# Side-chain edits in a minibinder against a BlaI/MecI/CopY regulator

The target is a BlaI/MecI/CopY family transcriptional regulator from Eubacteriales.

Target sequence: MGRIHLSDAEWEIMNCLWNKPNQKISEIVIALSEKKAWDKHTVITLLNRMEKKGAVAFERNGRAKEYYPLISQKETVKQETEQFFERVCQGSLRLMVNSFLSSKAVKKEDLDELYRMLDEAREGKE

Starting binder sequence: MSKDFKEFKEFAKGLPGLSKERTAMVINAMIQVTKKDGDKNAVEGGQLLLKILETGNSSVSEVKKAKDKISDKENKRLFLELLVLVLMVLLQ

This is the structural model for those sequences.
């Protein structure tokens, strides 16, 4: 099963569409305008890529395309974090926790507890 | 500090897609999902993760309390996995 890999720019649009689906291109441009200085052409380019990847689709309502997500927000968040978490676990969860202690004034008891919490997630097969 | 920290930094250099901006977007998506689910404690957990990402500071006791308040197993796991992402970003 192919995972859909989203660029940072594509993530911005996905968050916009997950918050309010069925938006026209102009509505997406406006919704993102406070964070991004993207013109309509840039948004169109990103939407075309995302459509080819299977991340979004559109429906025509008259002349306007109204875009909606094809991928679940919850599953996409889980996929993003799970892949990263598994790679960190290969590299050593304990090294990460010990590094965090070295950069912060944290008591050993608290560090051991943080490690147990994170290790629990690693070993938590559902 | 120095040995484990150096070894971890060498490992972390190979991890693609680690940006503060991306991490915030993923956490915001978690907050939206858990809000729609009505899981107030998971929402608060996501908000704590954003605070940690932005300030670079938290206490382990705050993190433990936030984790313990989340009863839904999937949302608790998501919180902990996103915590790892936040910590990785902060350590870079």
């Amino acid at each position: 099963m192919g995972r859909i890999h989203l660029s940072d720019a594509e993530w911005e649009i996905m968050n916009c569409l997950w918050n309010k689906p069925n938006q026209k291109i102009s509505e997406i441009v406006i919704a993102l305008s406070e964070k991004k200085a993207w013109d309509k052409h840039t948004v169109i380019t990103l939407l075309n890529r995302m459509e080819k990847k299977g991340a979004v689709a559109f429906e025509r309502n008259g002349r306007a395309k109204e875009y909606y997500p094809l991928i679940s927000q919850k599953e996409t968040v889980k996929q993003e974090t799970e892949q990263f978490f598994e790679r960190v676990c290969q590299g050593s969860l304990r090294l990460m926790v010990n590094s965090f202690l070295s950069s912060k004034a944290v008591k050993k008891e608290d560090l051991d507890e943080l490690y147990r919490m994170l290790d629990e997630a690693r070993e938590g097969k559902e | 500090m120095s040995k484990d920290f150096k070894e971890f930094k060498e490992f972390a250099k190979g991890l693609p897609g680690l940006s503060k901006e991306r991490t915030a977007m993923v956490i915001n998506a978690m907050i939206q999902v858990t809000k729609k689910d009505g899981d107030k404690n998971a929402v608060e957990g996501g908000q704590l993760l954003l605070k940690i990402l932005e300030t670079g500071n938290s206490s382990v006791s705050e993190v433990k309390k936030a984790k313990d308040k989340i009863s839904d197993k999937e949302n608790k796991r998501l919180f902990l996995e996103l915590l790892v992402l936040v910590l990785m970003v902060l350590l870079q």

Every structure and outcome described here is a computed prediction, and no binding has been measured.

Variant 1. The edit p.Ser19Gly removes a binder loop side chain that only grazes target Asp8. The variant scores level with the starting design, which remains the baseline. Gly19 makes no lasting contact, and binder Lys36 loses its hydrogen bond to the backbone of target Trp18. Neither that bond nor the serine seems to contribute much.

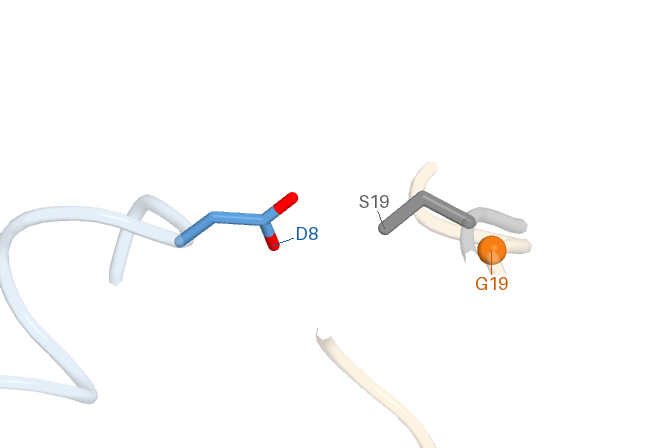
The edit p.Ser19Gly beside target Asp8, with the old side chain in gray, the new one in orange and the target in blue. Here and below, any dashes link polar atoms that lie close in one sampled model; a bond that most other predictions lack is treated as absent in the text.

Variant 2. In binder helix 2, p.Arg22His replaces an arginine that forms salt bridges with target Asp8 and Glu80, lies against Asp8 and Trp11, and hydrogen-bonds to the Leu6 backbone. The modelled interaction is essentially unchanged, and the baseline stays. Histidine keeps the contact with target Trp11 and hydrogen-bonds to both acids, which may make up for the missing salt bridges.

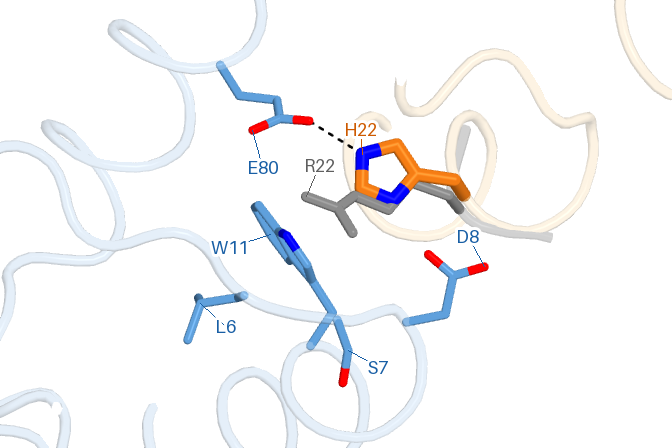
The edit p.Arg22His among target Leu6, Asp8, Trp11 and Glu80.

Variant 3. Here p.Arg22Val replaces the same arginine, while p.Lys64Ile replaces a helix 4 lysine that pairs with target Glu113 and rests on Met117. The result is a large predicted loss, and both edits are dropped. No reliable bound arrangement emerges, so there are no new contacts to read. Neither hydrophobic side chain can hydrogen-bond to the nearby target acids, a plausible cause, but their effects cannot be separated.

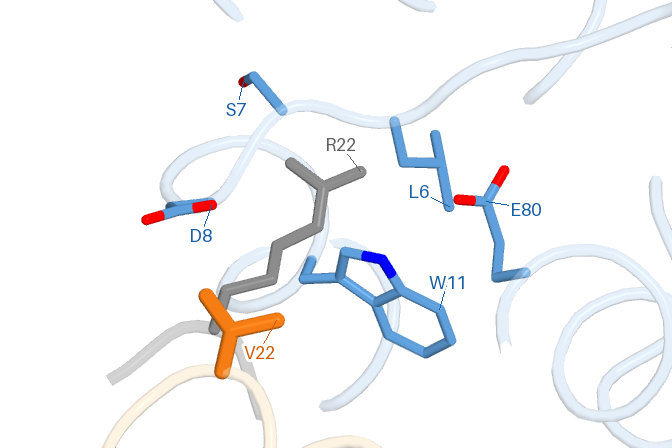
The edit p.Arg22Val with target Leu6, Asp8, Trp11 and Glu80.

Variant 4. The edits are p.Ala29Leu and p.Leu87Val. Binder Ala29, in helix 2, sits against target Trp11 and Gln73, and binder Leu87, in helix 5, meets target Met96 and Phe100. This variant scores far below the baseline and is set aside. The binder can no longer be placed on the target with any certainty. Leucine may crowd a tight spot, valine may fall short of a hydrophobic patch, or both may happen.

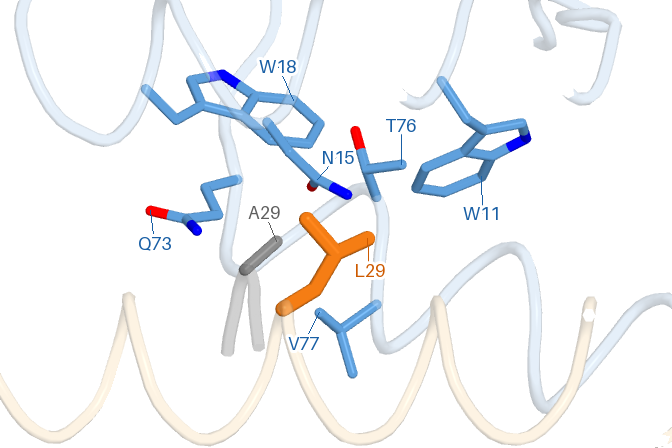
The edit p.Ala29Leu near target Trp11, Asn15, Gln73 and Val77.

Variant 5. With p.Ala29Gly, the binder gives up the methyl group that faces target Trp11 and Gln73. The edit is predicted to stabilize the complex and enters the baseline. Gly29 only brushes target Gln73 and Val77, but binder Val63, Arg77 and Leu87 gain contacts with target Met117, Lys125 and Leu114, respectively, while hydrogen bonds from binder Met25, Arg77 and Glu81 disappear. Glycine usually costs a helix some stability, so the benefit may come from letting the two surfaces settle together differently.

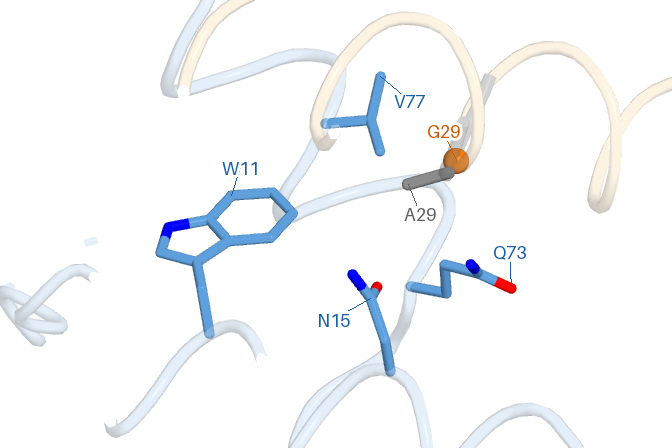
The edit p.Ala29Gly facing target Trp11, Asn15, Gln73 and Val77.

Variant 6. The edit p.Asp4Asn neutralizes a helix 1 residue that touches target Leu95 and hydrogen-bonds to Asn98. Alongside it, p.Glu81Asp shortens a helix 5 residue lying on target Phe85, near the like-charged Glu82. The pair is far inferior by the score and is not kept. The prediction settles on no dependable complex, leaving it unexplained why such conservative edits cost so much, or which one matters.

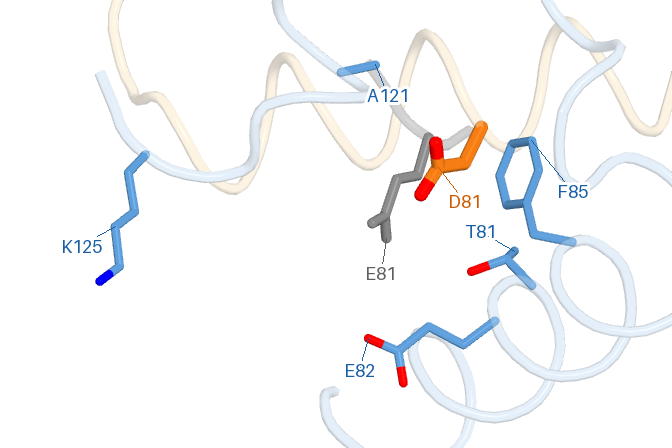
The edit p.Glu81Asp near target Thr81, Glu82 and Phe85.

Variant 7. In helix 2, p.Met30Phe puts an aromatic ring in place of a methionine that scarcely reaches target Val77. There is no appreciable predicted gain or loss, so the methionine stays. The ring is just as marginal a neighbor. Elsewhere, binder Phe11 picks up target Gln90, and binder Leu78 shifts from target Val77 to Lys78. Position 30 appears to contribute little directly to the interface.

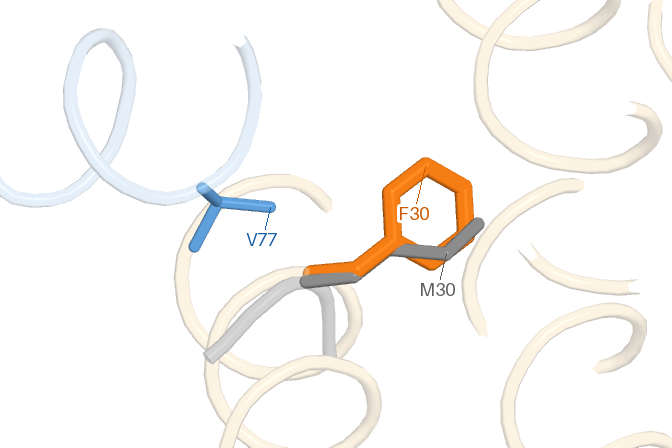
The edit p.Met30Phe beside target Val77.

Variant 8. The edit p.Leu85Arg introduces a charge into helix 5, where the leucine lies against target Thr81 and Phe84. The modelled interaction gets much stronger, and this variant becomes the baseline. Binder Arg85 still covers target Phe84 and adds a salt bridge to Glu80. Arginine probably suits this boundary between oily and charged surface because its hydrocarbon stem can rest on the ring while its positive tip reaches the acid.

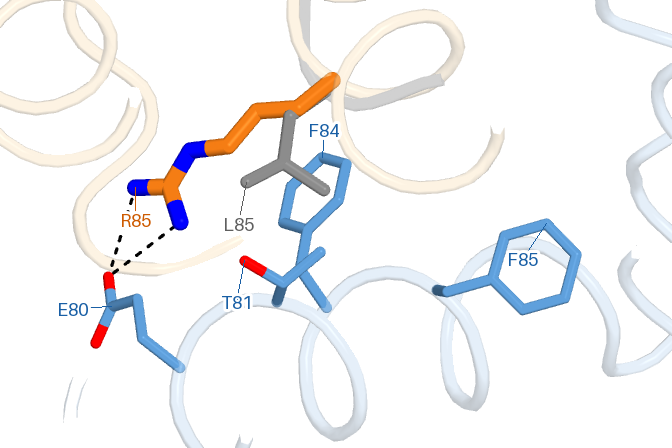
The edit p.Leu85Arg among target Glu80, Thr81, Phe84 and Phe85.

Variant 9. One helical turn along, p.Met88Phe replaces a methionine nestled among target Phe84, Val88 and Met96. The variant scores about the same as the baseline, which is retained. Of those partners, the phenylalanine keeps only Phe84. Contact between the aromatic rings may offset the loss of the flexible methionine's wider reach.

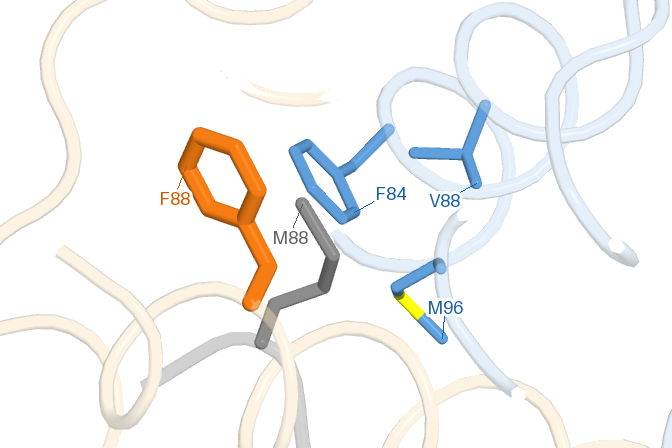
The edit p.Met88Phe with target Phe84, Val88 and Met96.

Variant 10. The edit p.Arg22Tyr replaces the binder arginine that bridges target Asp8 and Glu80 beside Trp11. It is predicted to destabilize the complex greatly, and arginine stays. Tyrosine nevertheless touches all of these target residues and hydrogen-bonds to Trp11, Glu80 and the Leu6 backbone. Lost salt bridges cannot be the whole explanation, since histidine also lacks them. Perhaps the longer, rigid side chain fits awkwardly, or target Asp8 needs the polar partner that both arginine and histidine provide.

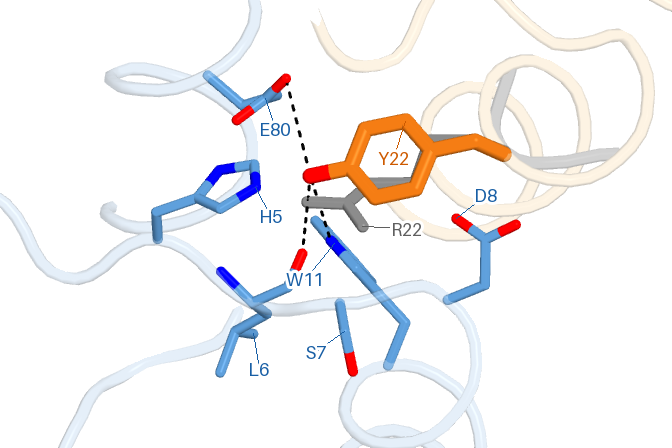
The edit p.Arg22Tyr among target Leu6, Asp8, Trp11 and Glu80.

Variant 11. This variant combines p.Met25Glu, at a helix 2 residue covering target Asp8, Trp11 and Glu12, with p.Lys64Asn, at the lysine lying along target Glu113 and Met117. It scores far below the baseline and is discarded. Binder Glu25 keeps target Trp11, hydrogen-bonds to Asn15 and forms a salt bridge with Lys35, but sits close to the negative Glu12. Binder Asn64 hydrogen-bonds to target Glu113 and retains Met117. Placing an acid on an acidic surface may outweigh the new bonds, although the edit at position 64 could share the blame.

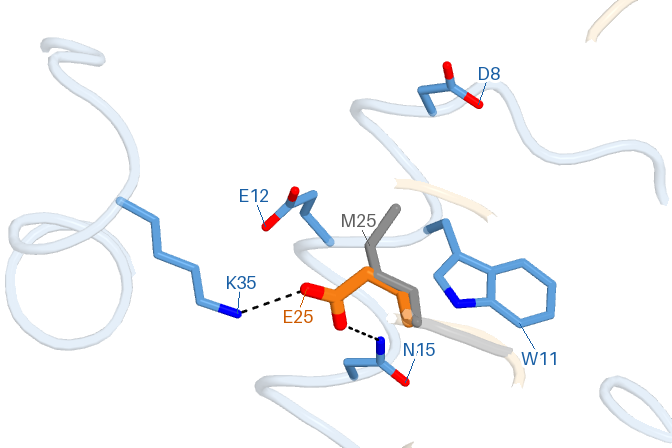
The edit p.Met25Glu near target Trp11, Glu12, Asn15 and Lys35.

Variant 12. The edit p.Val26Ala trims a helix 2 side chain touching target Trp11 and Glu80, and p.Leu82His alters a helix 5 contact with target Thr81. A large predicted loss follows, so the baseline stands. His82 still meets the threonine, but Ala26 has no stable partner, and binder Arg22 loses its bond to the target Leu6 backbone. Binder Pro16 and Met25 also part from target Arg87 and Asp8, respectively. A gap beside the tryptophan and a partly buried polar ring are both possible causes.

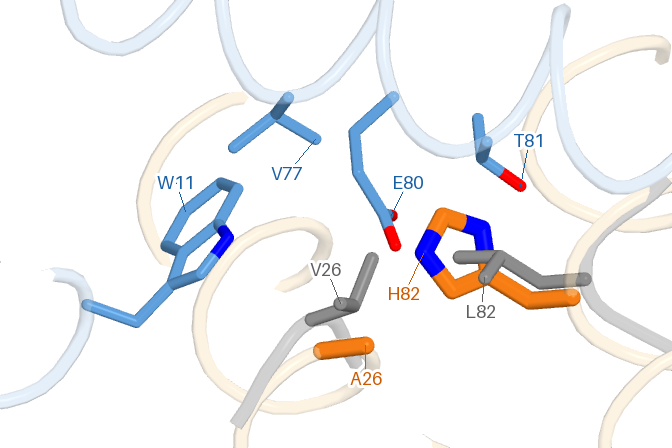
The edits p.Val26Ala and p.Leu82His with target Trp11, Val77, Glu80 and Thr81.

Variant 13. In helix 5, p.Glu74Lys reverses a charge paired with target Lys78, and p.Met88Arg replaces the methionine among target Phe84, Val88 and Met96. The modelled interaction gets much weaker, and neither edit is carried forward. Binder Lys74 has no persistent contact, while Arg88 keeps only target Phe84. The broken salt bridge and a charge in hydrophobic surroundings could each be costly. Unlike the arginine at binder position 85, this one pairs with no target acid.

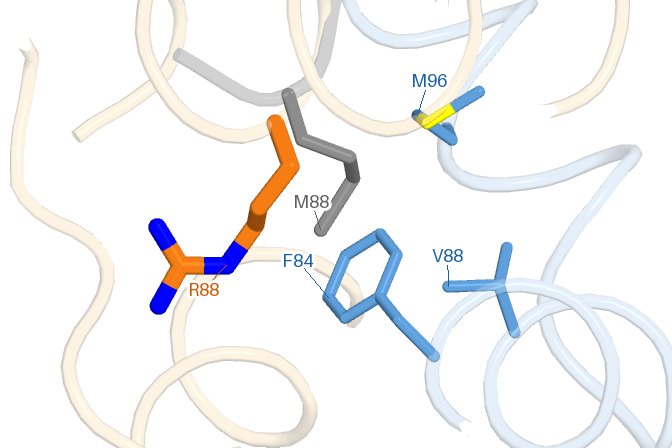
The edit p.Met88Arg beside target Phe84, Val88 and Met96.

Variant 14. The edit p.Ser58Leu enlarges a loop residue with no regular target contact, and p.Leu87Met replaces the leucine against target Met96, Phe100 and Leu114. The variant is superior by the score, and both edits join the baseline. Met87 keeps those partners and also reaches target Leu118. Binder Leu58 skims target Phe100, which binder Leu90 now contacts too. Together the edits probably fill this hydrophobic patch more completely, though neither can be credited alone.

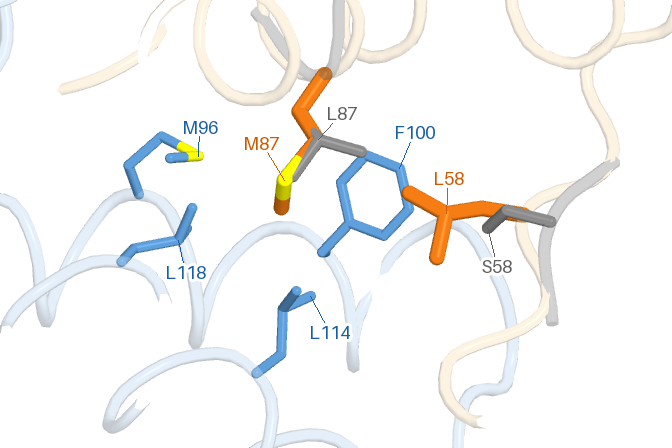
The edits p.Leu87Met and p.Ser58Leu among target Met96, Phe100, Leu114 and Leu118.

Variant 15. Both p.Met25Phe and p.Val33Ala fall in helix 2, where the methionine touches target Trp11 and Glu12 and the valine touches target Gln73 and Lys74. The pair scores below the baseline and is dropped. Phe25 keeps the same neighbors, whereas Ala33 loses target Gln73. Binder Asn75 gains a hydrogen bond to target Lys74, but this apparently fails to offset thinner packing at position 33 or a less adaptable ring at 25.

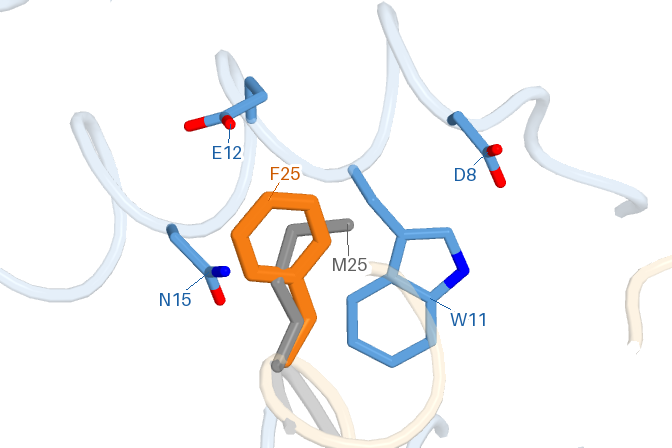
The edit p.Met25Phe near target Asp8, Trp11, Glu12 and Asn15.

Variant 16. Here p.Phe8Leu shrinks a helix 1 residue resting on target Leu95 and Met96, and p.Leu58Gly removes the loop side chain near target Phe100. The outcome is a predicted loss, leaving the baseline in place. Leu8 retains both partners, but Gly58 has none, and binder Leu83, Leu90 and Leu91 lose target Leu118, Phe100 and Met96, respectively. Leu58 may support the packing of helix 5, although the smaller residue at position 8 could also loosen it.

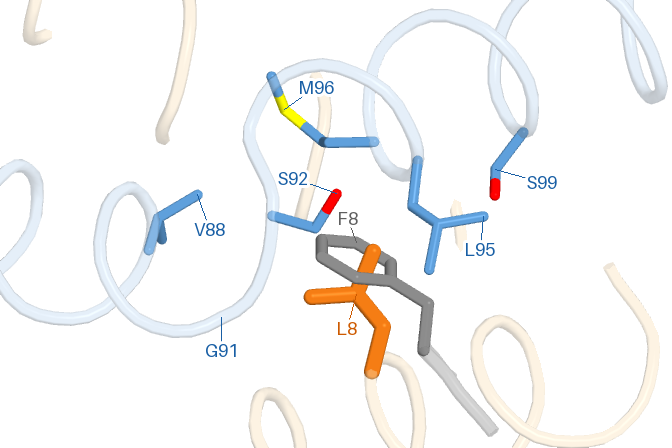
The edit p.Phe8Leu with target Val88, Leu95, Met96 and Ser99.

Variant 17. The edit p.Glu81Asp shortens the acid against target Glu82 and Phe85, while p.Arg85Pro replaces the arginine engaging target Glu80 and Phe84. Together they are predicted to destabilize the complex severely, and neither is kept. Binder Asp81 gains a salt bridge to target Lys125, but the bridge to Glu80 is gone, and binder Leu15 leaves target Phe84 and Arg87. Proline lacks a backbone hydrogen-bond donor and may distort helix 5. Still, both variants containing p.Glu81Asp fare badly, so that edit remains suspect too.

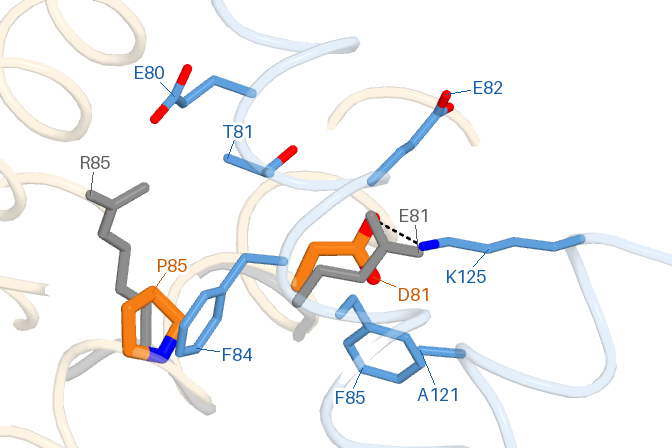
The edits p.Glu81Asp and p.Arg85Pro near target Glu80, Glu82, Phe84, Phe85 and Lys125.

Variant 18. With p.Lys76Glu, a helix 5 residue in glancing contact with target Glu120 reverses its charge. The variant scores on a par with the baseline, which keeps its lysine. Glu76 has no settled partner, and contacts lapse elsewhere, including that of binder Leu83 with target Leu118. Charge probably matters little at such a peripheral position.

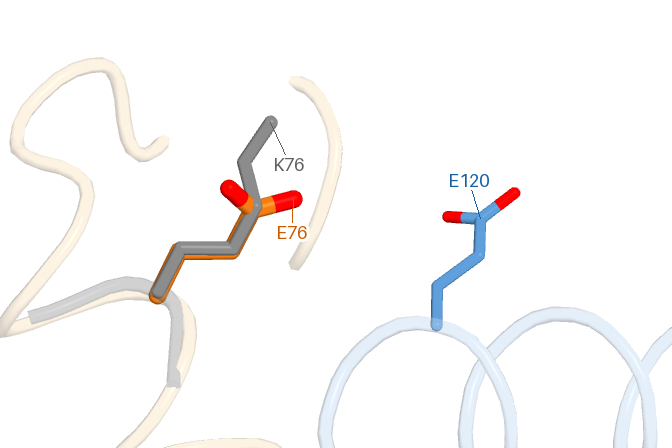
The edit p.Lys76Glu beside target Glu120.

Variant 19. The edit p.Phe5Tyr adds a hydroxyl to the helix 1 ring on target Ser99, and p.Lys64Arg replaces the lysine along target Glu113 and Met117. The modelled interaction holds steady, and the baseline is unchanged. Tyr5 keeps the serine contact, while Arg64 stays on target Met117 and forms a salt bridge with Glu113. Both edits largely preserve the existing chemistry, which may be why the added bridge brings no evident benefit.

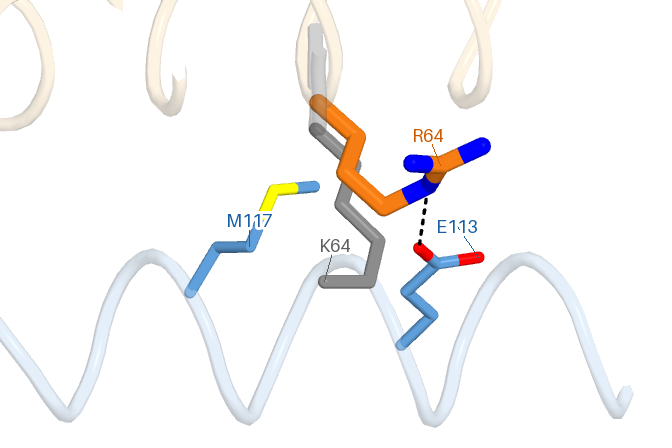
The edit p.Lys64Arg with target Glu113 and Met117.

The best design overall is variant 14, which carries p.Ala29Gly, p.Ser58Leu, p.Leu85Arg and p.Leu87Met. It scores far above the starting design, and its interface is predicted with confidence.

Final binder sequence: MSKDFKEFKEFAKGLPGLSKERTAMVINGMIQVTKKDGDKNAVEGGQLLLKILETGNLSVSEVKKAKDKISDKENKRLFLELLVRVMMVLLQ

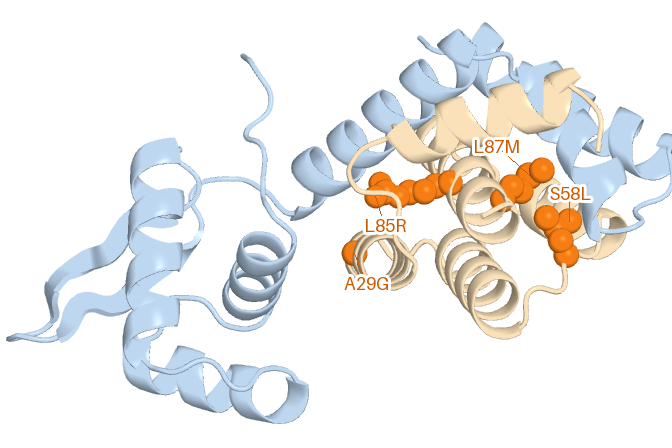
The final complex, with the target in pale blue, the binder in pale orange and the side chains that differ from the start as orange spheres.

The predictions favor a binder whose helix 5 covers the hydrophobic surface formed by target Phe84, Phe85, Val88, Met96, Phe100, Leu114 and Leu118. Binder Val84, Met87, Met88, Leu90 and Leu91 supply much of that cover, with Phe8 alongside. Met87 and Leu58 are favored as a pair, and position 88 accepts either methionine or phenylalanine. Where this surface meets target Glu80, arginine at binder position 85 gives the clearest predicted gain, combining packing with a salt bridge.

Around target Trp11, the predictions favor arginine or histidine at binder position 22, each able to bond to both target Asp8 and Glu80. They also favor glycine over alanine at binder position 29, with Met25, Val26 and Val33 retained. Tyrosine at 22 is disfavored on its own. The other warnings come from paired edits and are less certain: in the binder, avoid valine at 22, an acid at 25, bulk at 29, smaller side chains at 8, 26, 33, 81 or 87, histidine at 82, positive charge at 74 or 88, and proline at 85.